Mutations in an antibody Fv against a chemoreceptor zinc-binding domain

The target was a chemoreceptor zinc-binding domain-containing protein from Candidatus Competibacteraceae: MPQLINQFINAHLQWISKLTASIYGGQIPDRDTASVDNVCALGKWIHGEGNQLHGNVKGFAELREKHRQFHLAVGQVIDLVNANKVDEAKVEMASGKFRQISGEVVNLLSRLRNSIKGVDMAQ

The starting Fv, with each chain numbered sequentially, was: VH: EVKLVESGGGLVKPGGSLKLSCAASGFSISNYWMSWVRQTPEKRLEWVATILRNGGNTYSLDSVKGRFTFFRDNARNTLYLQMSSLRSEDTAMYFCSRLLSFDGEDYWGQGTLVTVSS VL: DVLMTQTPLSLPVGLGDQASISCRSSQSLLFGGLFNFLEWYLQKPGQSPKLLIYKASNRDSGVPDRFSGSGSGTDFTLKISRVEAEDLGVYYCFQSLFTPHTFGGGTKLEIK

All structures and effects on binding were computed, not measured.

Step 1 combined light Phe31→Asp and light Phe35→Gly. Phe31 had rested against target Thr20, Tyr24 and Met93, and Phe35 against target Ser17 and Thr20. The predicted effect was to reduce binding. The variant could not be placed reliably on the target, so its contacts were unknown. Losing two aromatic rings probably removed useful nonpolar packing.

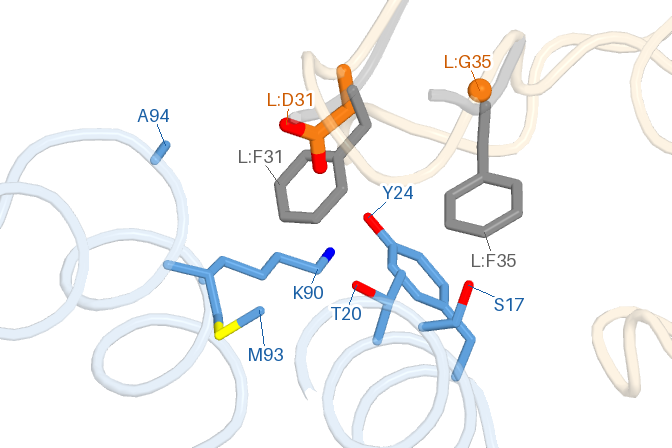
Light Phe31→Asp and Phe35→Gly are overlaid on the earlier pose, with old side chains gray, new ones orange and target residues, including Ser17, Thr20, Tyr24 and Met93, blue. Only one of the repeated predictions is pictured each time, with dashes for its possible hydrogen bonds; only those that persist from model to model count as bonds in the text.

Step 2 introduced heavy Leu100→Ser and light Ser96→Leu, at positions that had only grazed target Tyr24. The variant showed a gain in predicted affinity and became the running best. Ser100 made no lasting contact and Leu96 still only grazed Tyr24, so direct contacts did not explain the gain. Neighbors may have settled differently: heavy Ser101 now met target Gly25 and light Phe31 met target Ala94, although light Phe35 lost target Thr20.

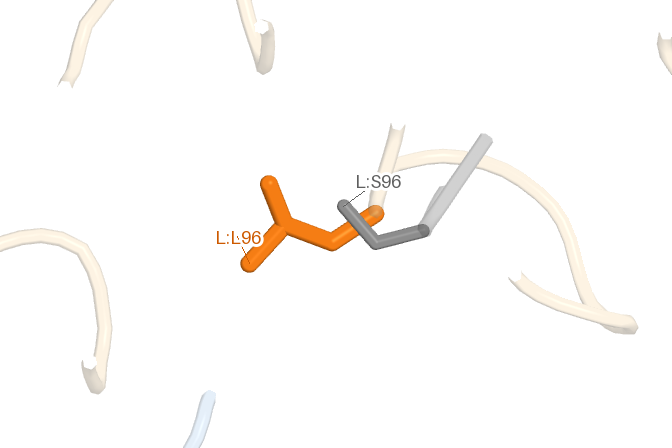
Light Ser96→Leu is shown, with no target residue near enough to draw.

Step 3 paired light Phe37→Ile with light Leu97→Glu. Phe37 had contacted target Thr20 and Tyr24, while Leu97 had brushed target Tyr24 and Lys90. The binder bearing both was predicted to outperform the running best by a wide margin, and both were kept. Glu97 formed a hydrogen bond to Tyr24, plus a salt bridge and a backbone hydrogen bond with Lys90. Ile37 stayed against Tyr24, and light Phe35 regained Thr20. A carboxylate suits a neighboring hydroxyl and positive charge, which probably helped, although neither mutation was tested alone.

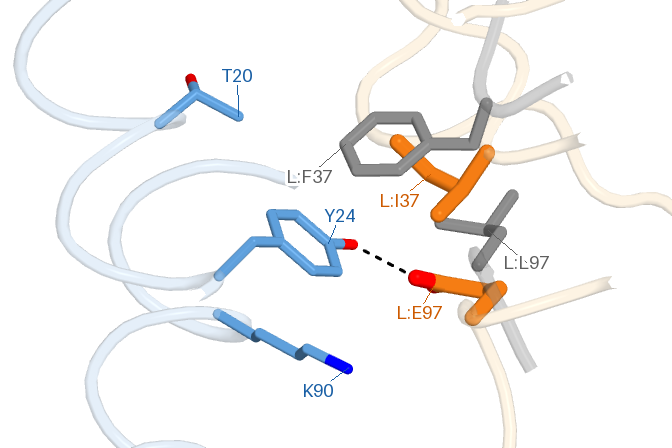
Light Leu97→Glu and Phe37→Ile are shown with target Thr20, Tyr24 and Lys90.

Step 4 tested heavy Trp33→Leu and heavy Ser101→Tyr. Trp33 had covered target Ile23, Tyr24, Gly25 and Val86, and Ser101 had lain against Gly25. Together the mutations sharply reduced predicted binding. Leu33 retained only Gly25, and Tyr101 moved to Tyr24. Leucine was probably too small to replace the indole, and tyrosine may have fitted poorly beside the target loop.

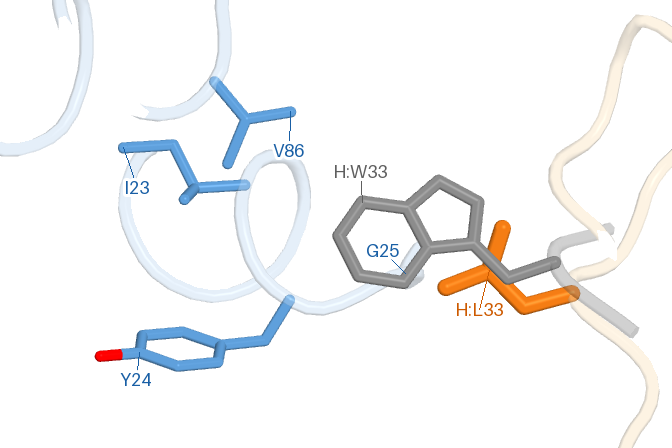
Heavy Trp33→Leu is shown with target Ile23, Tyr24, Gly25 and Val86.

Step 5 made heavy Ser101→Ala, beside target Gly25, and light Gly33→Met, at the fringe of target Arg99. The result was a loss of predicted affinity. Both new residues kept much the same contacts, but heavy Arg53 lost hydrogen bonds to target Gly25 and Asn84. Removing the serine hydroxyl or the flexible glycine may have shifted the binding loops.

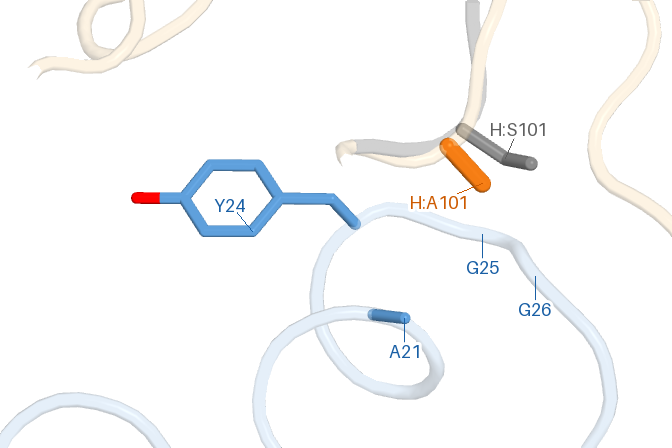
Heavy Ser101→Ala is shown with target Ala21, Tyr24, Gly25 and Gly26.

Step 6 combined heavy Tyr59→Val and light Gly32→Arg. Tyr59 had skimmed target Val86 and Asp87, and Gly32 had made a backbone hydrogen bond to target Arg99. This binder underperformed the running best in the prediction. Val59 had no stable contact, while Arg32 lost the hydrogen bond and met target Ala94, which light Phe31 no longer reached. A positive charge near Arg99 may have been unfavorable.

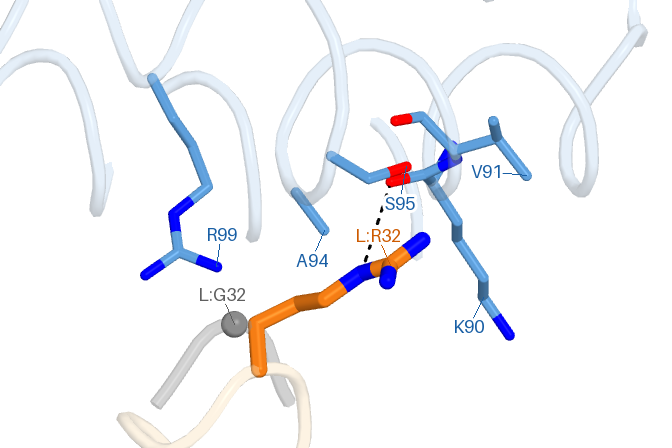
Light Gly32→Arg is shown with target Lys90, Ala94 and Arg99.

Step 7 joined light Gly32→Arg to heavy Ser101→Asn, replacing residues that had contacted target Arg99 and Gly25, respectively. The computed effect was weaker binding. Asn101 lay against target Tyr24 and Gly25. Arg32 reached target Ile16, Met93, Ala94 and Arg99 and hydrogen bonded to the Met93 backbone. Repulsion from the nearby Arg99 may have outweighed this added packing, though the asparagine could also have contributed.

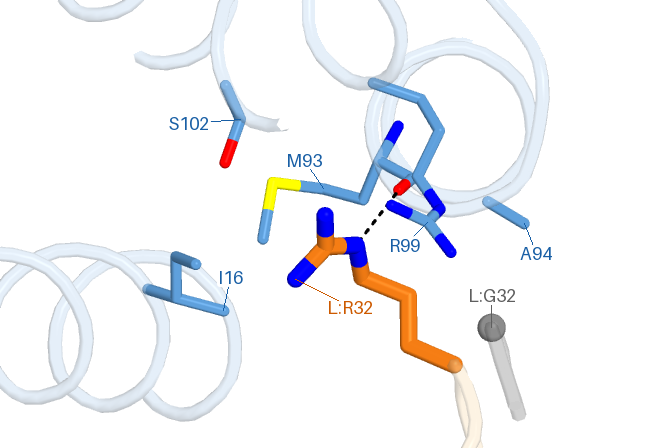
Light Gly32→Arg is shown with target Ile16, Met93, Ala94 and Arg99.

Step 8 introduced heavy Phe102→Tyr and light Phe31→Met. Phe102 had sat on target Thr20, Ala21 and Tyr24, and Phe31 on target Thr20, Lys90, Met93 and Ala94. The variant lost predicted affinity. Tyr102 kept the same partners, whereas Met31 only brushed Thr20 and Tyr24. The likelier cost was therefore the light chain ring, which had spanned two helical stretches of the target.

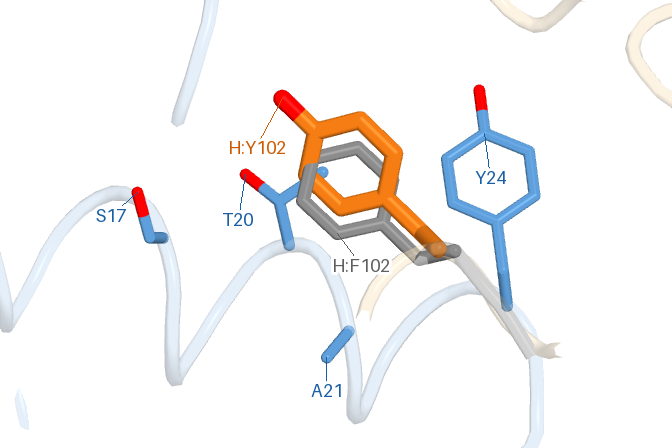
Heavy Phe102→Tyr is shown with target Ser17, Thr20, Ala21 and Tyr24.

Step 9 tested heavy Ser101→Trp and heavy Asp103→Trp. Ser101 had contacted target Gly25, and Asp103 had scarcely reached target Ala21. The resulting binder was predicted to fall far short of the running best. Trp101 met target Tyr24 instead of Gly25, Trp103 rested on Ala21, and heavy Arg53 lost its backbone hydrogen bond to target Asn84. Two bulky rings probably disturbed the fit of this loop.

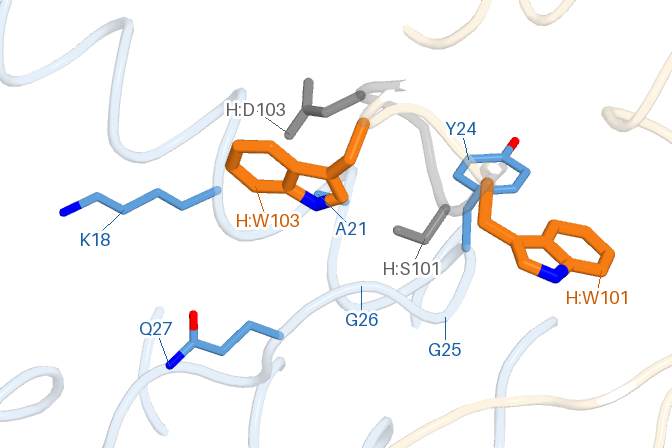
Heavy Ser101→Trp and Asp103→Trp are shown with target Ala21, Tyr24 and Gly25.

Step 10 paired heavy Ser100→Val with heavy Phe102→Tyr. Ser100 had been marginally in contact with target Tyr24, and Phe102 had covered target Thr20, Ala21 and Tyr24. The pair lowered predicted binding. Val100 reached target Gly25 and Gly26, but Tyr102 now lay on target Ser17 and Ala21, away from Tyr24. Heavy Ser101 lost its Gly25 contact and heavy Arg53 its hydrogen bond there, suggesting that new contacts had displaced more useful ones.

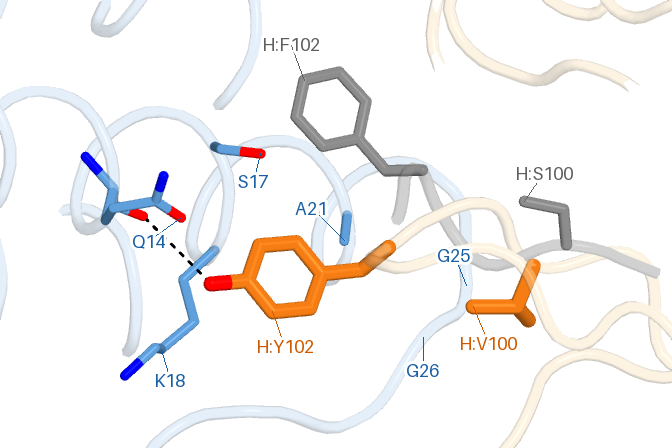
Heavy Phe102→Tyr and Ser100→Val are shown with target Ser17, Ala21, Gly25 and Gly26, with the old binder overlaid on the new pose.

Step 11 made light Gly32→Ile and light Leu96→Ser, the latter restoring the starting residue. Gly32 had hydrogen bonded through its backbone to target Arg99, and Leu96 had grazed target Tyr24 and Lys90. The variant gained predicted affinity and became the running best. Ile32 settled against target Met93 and Ala94, light Phe31 exchanged Ala94 for Tyr24, and Ser96 remained peripheral. Isoleucine plausibly covered this nonpolar patch without the charge of arginine, although its effect was not separated from the reversion.

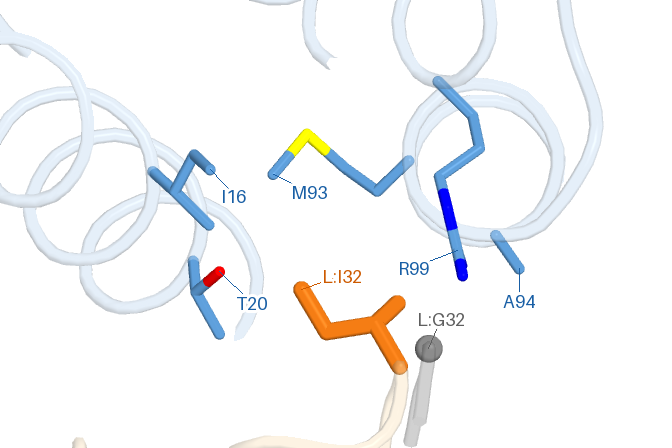
Light Gly32→Ile is shown with target Met93, Ala94 and Arg99.

Step 12 combined heavy Asn57→Thr and light Phe31→Trp. Asn57 had lightly touched target Asn84, and Phe31 had lain among target Thr20, Tyr24, Lys90 and Met93. The modelled binder underperformed the running best. Thr57 remained marginal, Trp31 lost Tyr24, and light Ile32 lost Met93. The larger ring probably fitted less well and disturbed its neighbor.

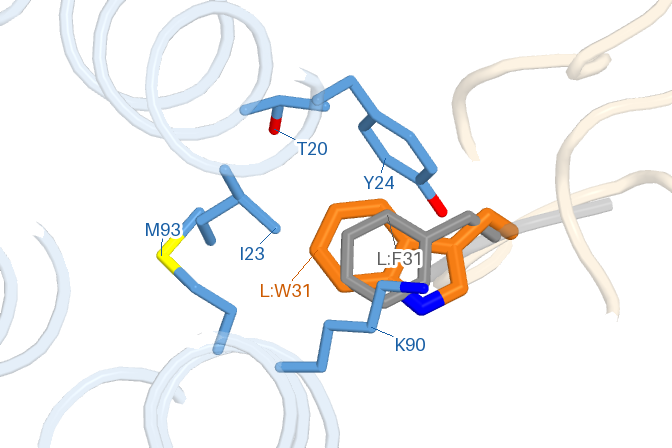
Light Phe31→Trp is shown with target Thr20, Tyr24, Lys90 and Met93.

Step 13 introduced heavy Gly56→Ile and light Leu34→Tyr, where the old residues had just reached target Asn84 and Ile16, respectively. The predicted effect was a drop in binding. Neither new side chain held a contact, although heavy Asn54 now met Asn84. These small changes did not clearly explain the result.

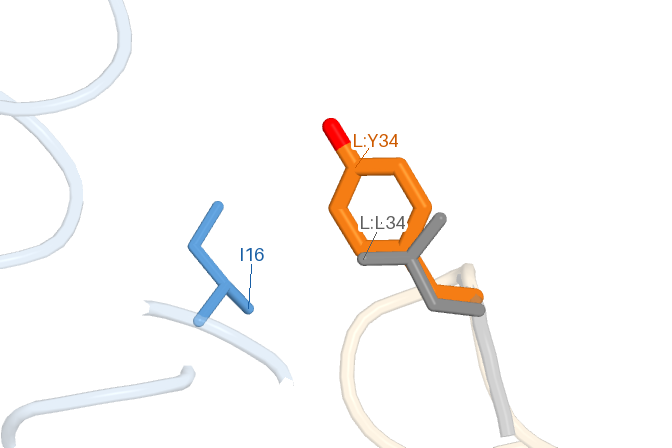
Light Leu34→Tyr is shown with target Ile16.

Step 14 tested heavy Trp33→Val and heavy Phe102→Asn. Trp33 had spanned target Ile23, Tyr24, Gly25 and Val86, and Phe102 target Thr20, Ala21 and Tyr24. The variant showed a large loss of predicted affinity. Val33 kept only Gly25, and Asn102 had no persistent partner. New hydrogen bonds from heavy Ser101 to the target backbone at Tyr24 and Gly26 apparently could not make up for the two rings.

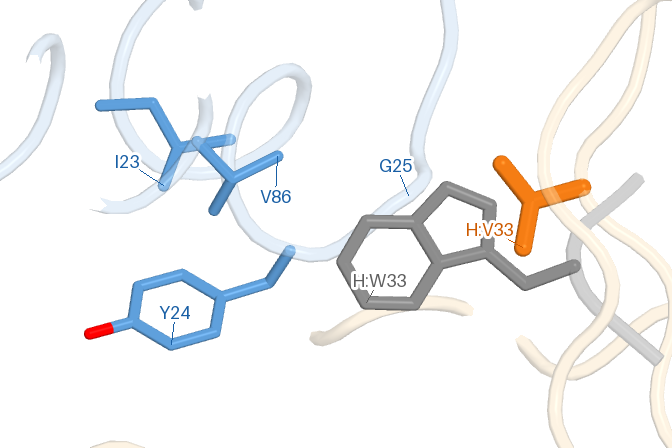
Heavy Trp33→Val is shown with target Ile23, Tyr24, Gly25 and Val86.

The best design came from step 11 and carried heavy Leu100→Ser with light Gly32→Ile, Phe37→Ile and Leu97→Glu. It was predicted to bind far better than the starting Fv, with a confidently modelled interface.

Its sequence was: VH: EVKLVESGGGLVKPGGSLKLSCAASGFSISNYWMSWVRQTPEKRLEWVATILRNGGNTYSLDSVKGRFTFFRDNARNTLYLQMSSLRSEDTAMYFCSRLSSFDGEDYWGQGTLVTVSS VL: DVLMTQTPLSLPVGLGDQASISCRSSQSLLFIGLFNILEWYLQKPGQSPKLLIYKASNRDSGVPDRFSGSGSGTDFTLKISRVEAEDLGVYYCFQSEFTPHTFGGGTKLEIK

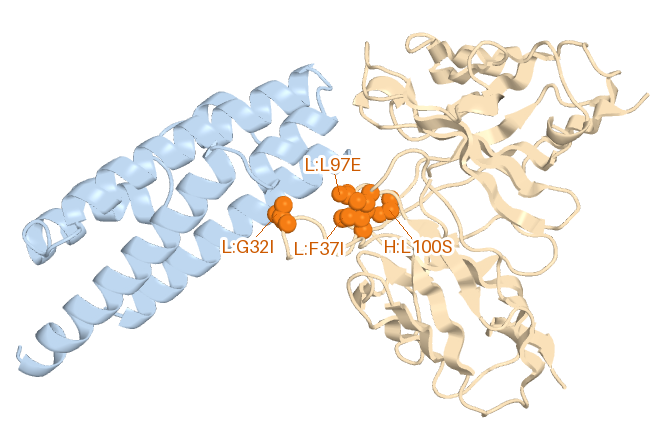
The final complex is shown with the target pale blue, the binder pale orange and side chains that differ from the start as orange spheres.

Overall, the predictions favored surrounding target Tyr24 and its helix with nonpolar side chains: aromatic rings at heavy Trp33 and Phe102 and light Phe31 and Phe35, alongside light Ile37. They also favored an acidic residue at light 97, between target Tyr24 and Lys90, and an uncharged hydrophobic one at light 32, against target Met93 and Ala94. At the target loop around Gly25, the preferred design kept heavy Arg53 and the small heavy Ser101 as hydrogen bond donors to the backbone. Because mutations came in pairs, these preferences remained inferences. The predictions argued against removing or enlarging the central rings, replacing heavy Ser101, or placing a positive charge near target Arg99, even where doing so added contacts.